# Side-chain swaps in a minibinder for an HNH domain-containing protein

A phenylalanine stands out on one helix of the target, its ring cradled by hydrophobic side chains of the starting design, an 82-residue minibinder. The target is an HNH domain-containing protein from Ermolyevavirinae, possibly just one domain of it. All structures and binding effects here are model predictions, not experimental findings.

Target sequence: MDAAKRKREREKRDLGMAPSTARDRLMKKLVFSHIQSRGIVCHHCGKEMTVDTFSIEHIKPWRGEPNAAELYFDLDNVTYSHRSCNYKFTRQNGY

Starting binder: QPSSEDMLELLKLLAKVAAQFDDDIDENMSDFDAALEVANFFAPGDGDDDDGWVSKWFASFFKALVAASKTNPTARKLLRSL

Backbone model:
């Protein structure tokens, strides 16, 4: 068993879960705390989100665009929405 | 709608969190190397389930940022802002 595998096993034991799972839970809480403190609501429906319902999306899709990199890294082109609203919008508009 | 300043502040926060928990990140490394380590810190591991989606988004974003900054001035400016 290599050193990286032993490290991951120690971390799993110490955390009681996979380290990546713990990091995602921390990330989700940090991002939602940011959303909540700024009063940000869903981009599509305008209603409040929860830590379990929010998602992150690009307002203007970047895939297939001649200026894709500009769209992807434009922080004014990144927003939050309900995962369900994002999915519904994507299906309705062929994205 | 969130402002670009709100989003930049969040990205800075996430990079600081990675630096607190990842021994490979230090203040003397280049912006490129630091951003790559941030991406690696948040990358999904073996056995991740659907709960890893948020971490994966930011890991992909930081990784793409490092790659694009080599040729794209907008990406380079963003990387240097972090």
């Amino acid at each position: 068993m290599d050193a990286a595998k032993r490290k991951r096993e120690r971390e799993k034991r110490d955390l009681g879960m996979a380290p990546s799972t713990a990091r995602d839970r921390l990330m989700k809480k940090l991002v939602f705390s940011h959303i909540q403190s700024r009063g940000i609501v869903c981009h599509h429906c305008g209603k409040e989100m929860t830590v379990d319902t929010f998602s992150i999306e690009h307002i203007k899709p970047w895939r297939g665009e001649p200026n894709a990199a500009e769209l992807y890294f434009d922080l004014d082109n990144v927003t939050y929405s309900h995962r369900s609203c994002n999915y519904k919008f994507t299906r309705q508009n062929g994205y | 709608q969130p402002s670009s300043e709100d989003m930049l502040e969040l990205l800075k926060l996430l990079a600081k969190v990675a630096a607190q928990f990842d021994d490979d990140i230090d203040e003397n490394m280049s912006d490129f190397d630091a951003a790559l380590e941030v991406a690696n810190f948040f990358a999904p591991g073996d056995g991740d389930d659907d709960d890893g989606w948020v971490s994966k988004w930011f890991a992909s974003f930081f990784k793409a940022l490092v790659a694009a900054s080599k040729t794209n001035p907008t990406a380079r400016k963003l990387l240097r802002s972090l």

Swaps always refer to the binder, and each candidate is built on the best design so far.

Candidate 1. Judged against the starting design, the Ser4→Ala variant's predicted hold is neither firmer nor looser. In the binder's first helix, Ser4 rests on the target's Leu75 and hydrogen-bonds to its Asp76 through both side chain and backbone. Alanine loses only the side-chain bond, which suggests the hydroxyl contributes little.

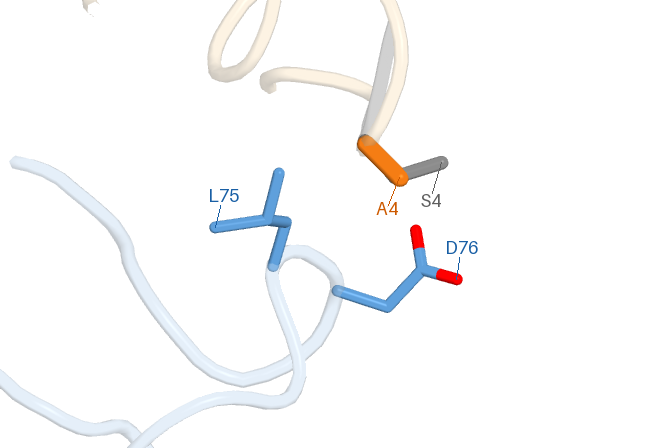
Ser4→Ala beside the target's Leu75 and Asp76, with the old side chain gray, the new one orange and target residues blue. These views use one predicted model apiece and draw its polar contacts as dashes; the text follows the consensus of the predictions, so the two can differ.

Candidate 2. Asn72→His is predicted to be binding-neutral. This loop position gives up a hydrogen bond to the target's Glu70 and leans on neighboring Ala69 instead, while the binder's Thr74 reaches the target's Phe73. The new packing may offset the lost bond, or neither may matter much.

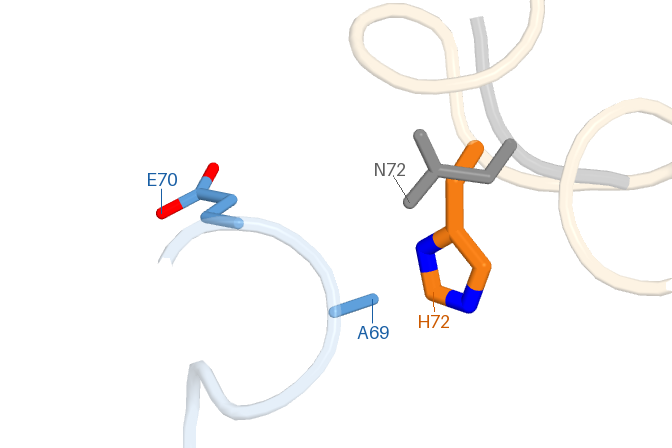
Asn72→His with the target's Ala69 and Glu70.

Candidate 3. The modelled grip of the Ser4→Ala/Thr74→Asn variant neither tightens nor loosens. Ala4 behaves as before. In the fourth helix, Thr74 touches and hydrogen-bonds to the target's Glu70, whereas asparagine finds no lasting partner. That contact appears dispensable too.

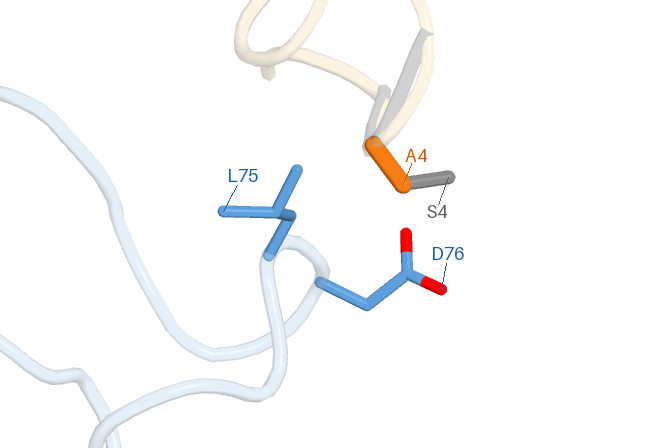
Ser4→Ala with the target's Leu75 and Asp76.

Candidate 4. Assuming the binder acquires Phe61→Glu, the complex is predicted to be less stable. Phe61, in the third helix, lies against the target's Tyr72 and Phe73. Glutamate still touches Tyr72 and adds a hydrogen bond to it, but leaves Phe73. A charge among aromatic rings probably costs more in shed water than that bond repays.

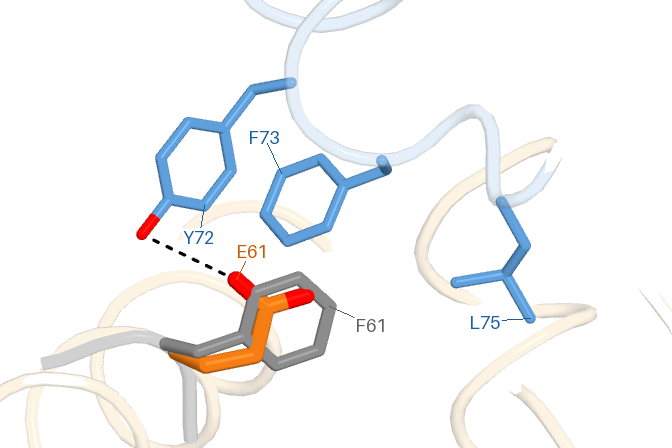
Phe61→Glu near the target's Tyr72, Phe73 and Leu75.

Candidate 5. When Met7→Asn is introduced, predicted binding improves. Met7, in the first helix, nestles against the target's Leu75, Val78 and Tyr80. Asparagine stays against the first two, hydrogen-bonds to their backbones and bonds to Tyr80 as well. An amide both donates and accepts hydrogen bonds, so it likely satisfies polar groups that methionine merely covers. Other contacts shift, including loss of the salt bridge from the binder's Glu9 to the target's Arg38. Asn7 is carried forward.

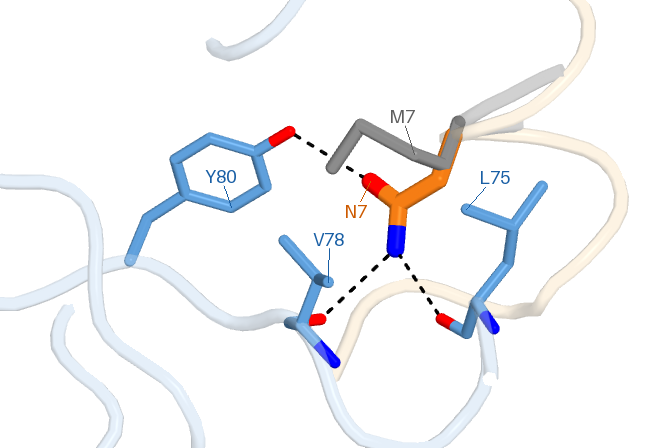
Met7→Asn among the target's Leu75, Val78 and Tyr80.

Candidate 6. For the Pro44→Glu variant, we'd expect stronger binding than for the best design so far. Pro44, in the loop after the second helix, only grazes the target's Arg23. Glutamate lies against that arginine and forms a salt bridge, though the binder's Asp49 loses its bridge to the target's Arg25. The gain could reflect added negative charge near a basic patch, or a loop freed from proline's rigidity. Glu44 is kept.

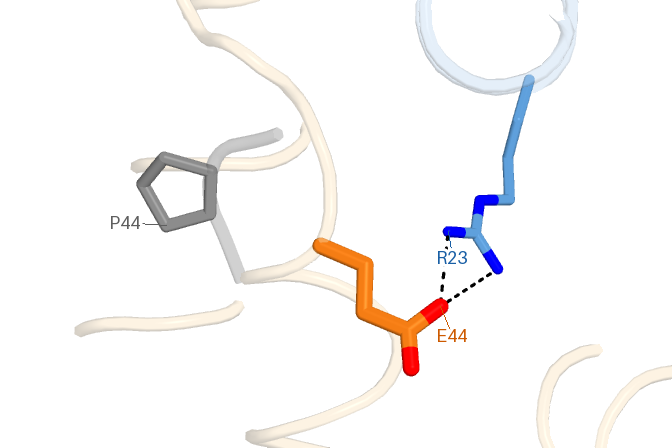
Pro44→Glu beside the target's Arg23, with the old binder laid onto the new pose.

Candidate 7. Judged against the best design so far, the Phe61→Ile variant's predicted hold is looser. Isoleucine keeps the target's Tyr72 but loses Phe73, and the binder's Asn72 and Thr74 both lose their hydrogen bonds to the target's Glu70. Being hydrophobic is apparently not enough: a short side chain that branches near the backbone may fit these rings poorly.

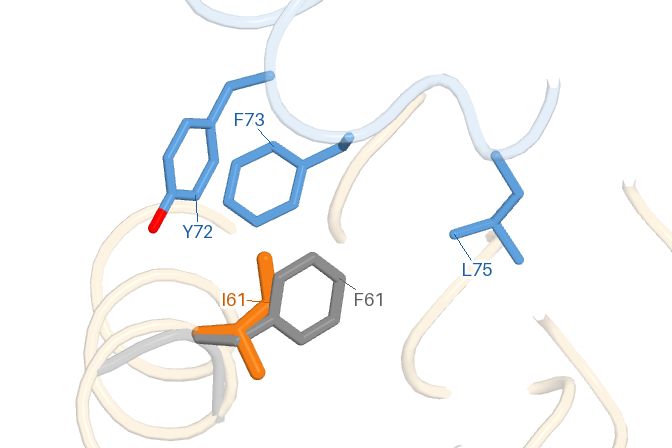
Phe61→Ile near the target's Tyr72, Phe73 and Leu75.

Candidate 8. Ser4→Ala, now alongside Asn7 and Glu44, is computed to be binding-neutral. Alanine gives up some packing against the target's Asp76 but retains the backbone bond to it, along with the Leu75 contact.

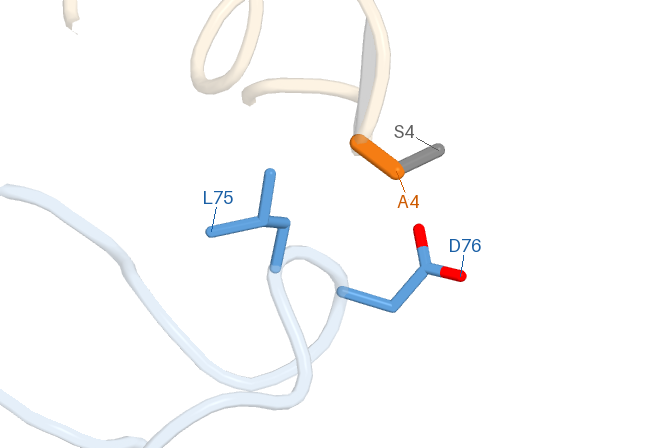
Ser4→Ala next to the target's Leu75 and Asp76.

Candidate 9. The predicted grip of the Glu44→Asp variant neither tightens nor loosens. Aspartate, one carbon shorter, hardly reaches the target's Arg23, and the salt bridge disappears. That bridge alone is therefore unlikely to explain the gain in candidate 6. Both acids supply negative charge and remove the proline, so either effect remains plausible.

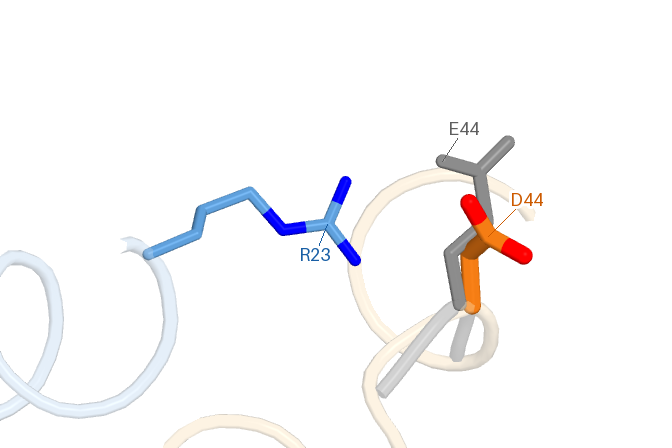
Glu44→Asp with the target's Arg23.

Candidate 10. Assuming the binder acquires Ser4→Phe, the modelled complex is about as stable as before. The ring lies against the target's Leu75 and Asp76, but the backbone hydrogen bond to Asp76 is lost. This position seems to have room for bulk without rewarding it.

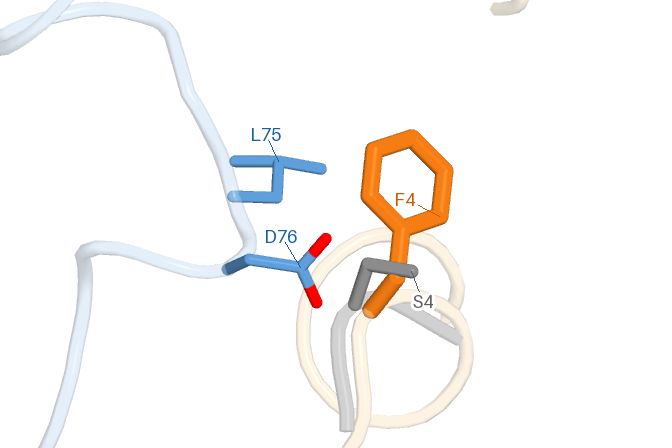
Ser4→Phe beside the target's Leu75 and Asp76.

Candidate 11. When Phe41→Trp/Phe61→Met is introduced, predicted binding improves. In the second helix, Phe41 rests on the target's Arg23; the larger tryptophan spans both Arg23 and Met27 and adds a backbone hydrogen bond to Arg23. The binder's Phe42 and Glu44 also gain backbone bonds to that arginine, while the Glu44 salt bridge goes. Met61 touches only the target's Tyr72, as isoleucine did, but is unbranched and may settle more easily. Neither swap is tested alone, so the credit cannot be divided. Both are carried forward.

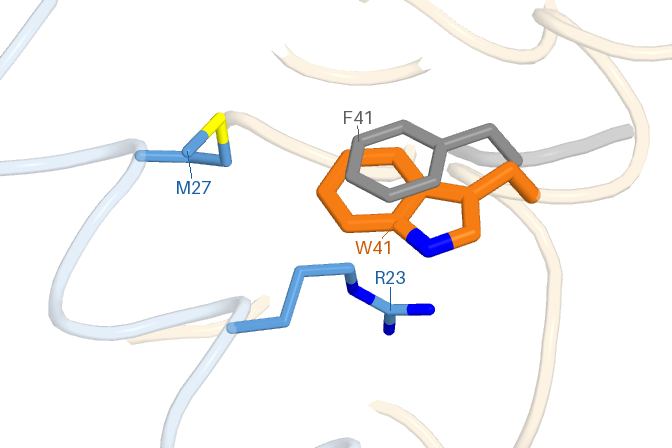
Phe41→Trp with the target's Arg23 and Met27.

Candidate 12. For the Ala64→Gly variant, we'd expect binding on par with the best design so far. Removing this methyl group from the third helix nearly ends its contact with the target's Phe73. The binder's Met61 and Thr74 now touch that ring, perhaps making up the difference.

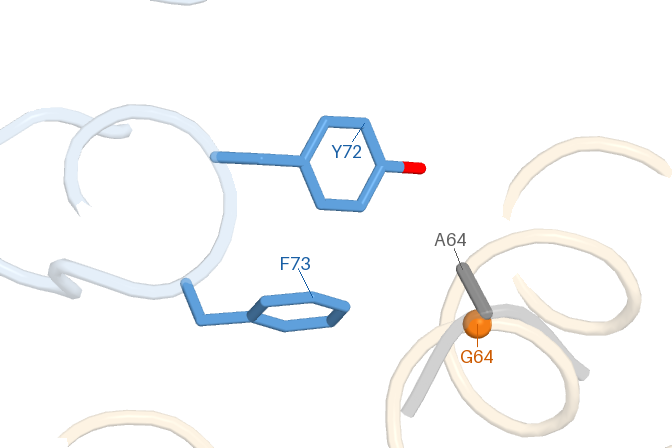
Ala64→Gly near the target's Tyr72 and Phe73.

Candidate 13. Judged against the best design so far, the Trp41→Gln/Gly52→His variant's predicted hold is looser. Glutamine keeps the backbone bond to the target's Arg23 but no longer packs against it or Met27. In the third helix, Gly52 scarcely meets the target's Asp24, whereas histidine touches and hydrogen-bonds to it. Losing the broad tryptophan ring is a plausible cause, but the histidine could also be responsible.

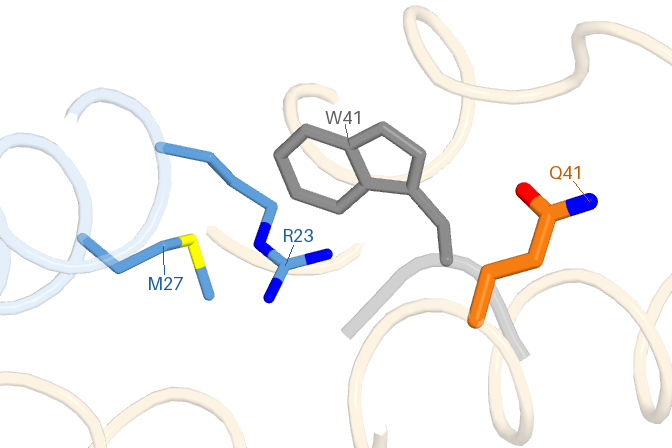
Trp41→Gln with the target's Arg23 and Met27.

Candidate 14. Ser4→Ala, in the design carrying Trp41 and Met61, is predicted to be binding-neutral. Alanine preserves the contact with the target's Leu75 and the backbone bond to Asp76. It also packs against Asp76, to no evident benefit.

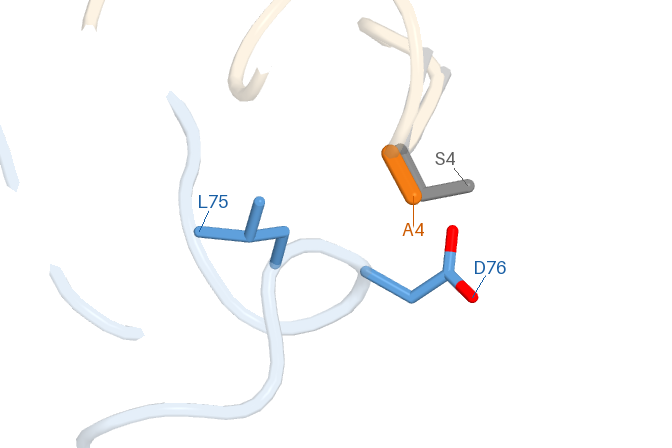
Ser4→Ala alongside the target's Leu75 and Asp76.

Candidate 15. The computed grip of the Asn72→Ser variant neither tightens nor loosens. Serine only brushes the target's Ala69, and binder positions 72 and 74 both lose their hydrogen bonds to the target's Glu70. Thr74 takes over from Ala64 against the target's Phe73. Since the Glu70 bonds can go without penalty here, their loss probably does not account for candidate 7.

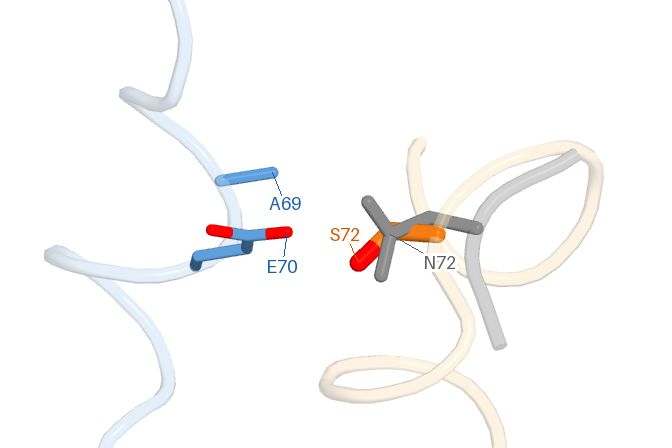
Asn72→Ser with the target's Ala69 and Glu70.

Candidate 16. Assuming the binder acquires Gly52→Ser, the complex is expected to be as stable as before. Like glycine, serine makes only a glancing contact with the target's Asp24. A small side chain is tolerated, though this does not settle whether the bulkier histidine would be.

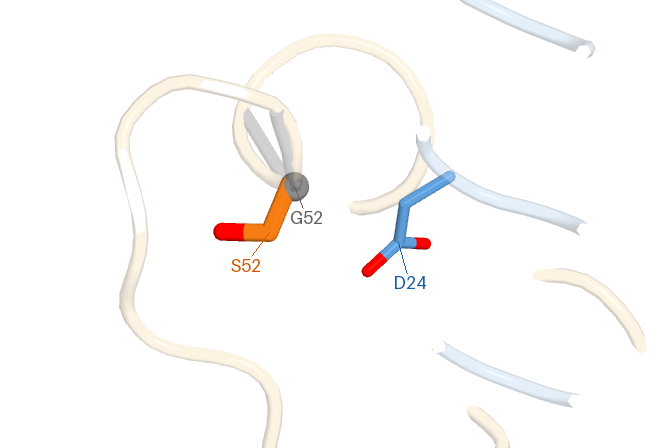
Gly52→Ser beside the target's Asp24.

Candidate 17. When Ser4→Ala/Trp57→Phe is introduced, predicted binding holds steady. Ala4 keeps serine's contacts. In the third helix, phenylalanine rests on the target's Ile56 just as tryptophan does, so the smaller ring seems sufficient. The binder's Asp51 also moves close to the target's like-charged Asp52, with no net penalty apparent.

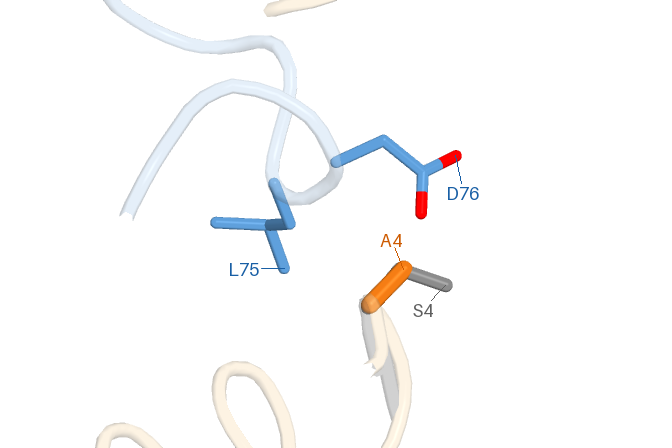
Ser4→Ala near the target's Leu75 and Asp76.

Candidate 18. For the Asp50→Glu variant, we'd expect binding on par with the best design so far. This loop residue hydrogen-bonds to the target's Lys28 through the backbone both before and after, so a longer side chain with the same charge presumably changes little.

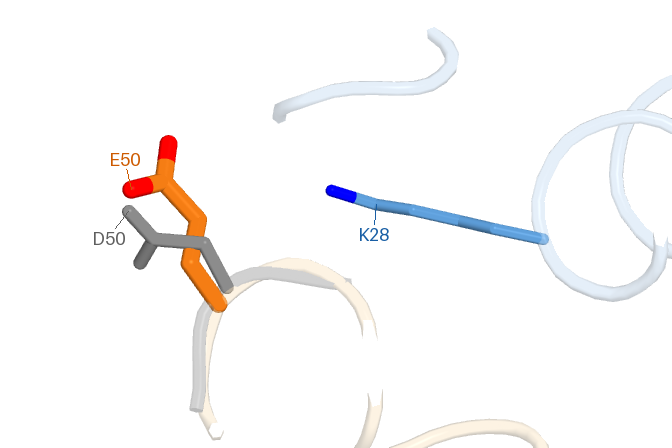
Asp50→Glu with the target's Lys28.

The best design overall is candidate 11, which carries Met7→Asn/Phe41→Trp/Pro44→Glu/Phe61→Met. It is predicted to bind far better than the starting design, and its interface is modelled with confidence.

Final binder: QPSSEDNLELLKLLAKVAAQFDDDIDENMSDFDAALEVANWFAEGDGDDDDGWVSKWFASMFKALVAASKTNPTARKLLRSL

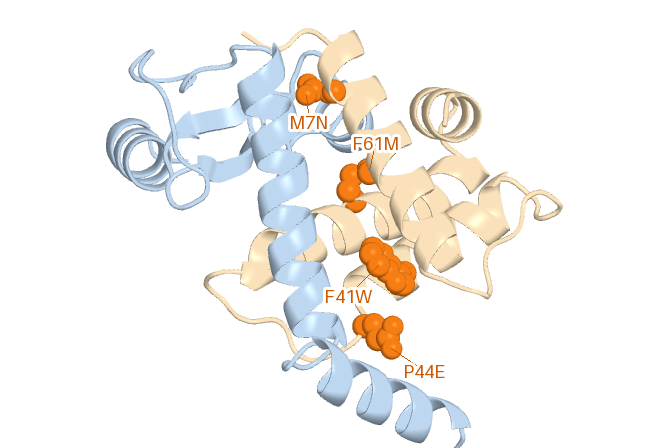
The final complex, with the target pale blue, the binder pale orange and side chains that differ from the start as orange spheres.

What does this target want from a binder? The predictions favor an amide at binder position 7, bonding to the target's Tyr80 and the backbone of Leu75 and Val78. Near the target's Arg23, they favor an acidic residue over proline at binder position 44, with no salt bridge required. They also favor a large aromatic at 41, reaching the target's Met27, together with methionine at 61 against its Tyr72, although these were tested only as a pair.

The modelled interface also rests on unchanged hydrophobic residues: the binder's Leu10, Leu14, Val54 and Phe58 around the target's Val31, and its Leu65 and Leu78 on the target's Phe73. Binder positions 4, 50, 57, 64, 72 and 74 tolerate the swaps tried, without predicted gain. The predictions argue against glutamate or isoleucine at 61, and against combining glutamine at 41 with histidine at 52.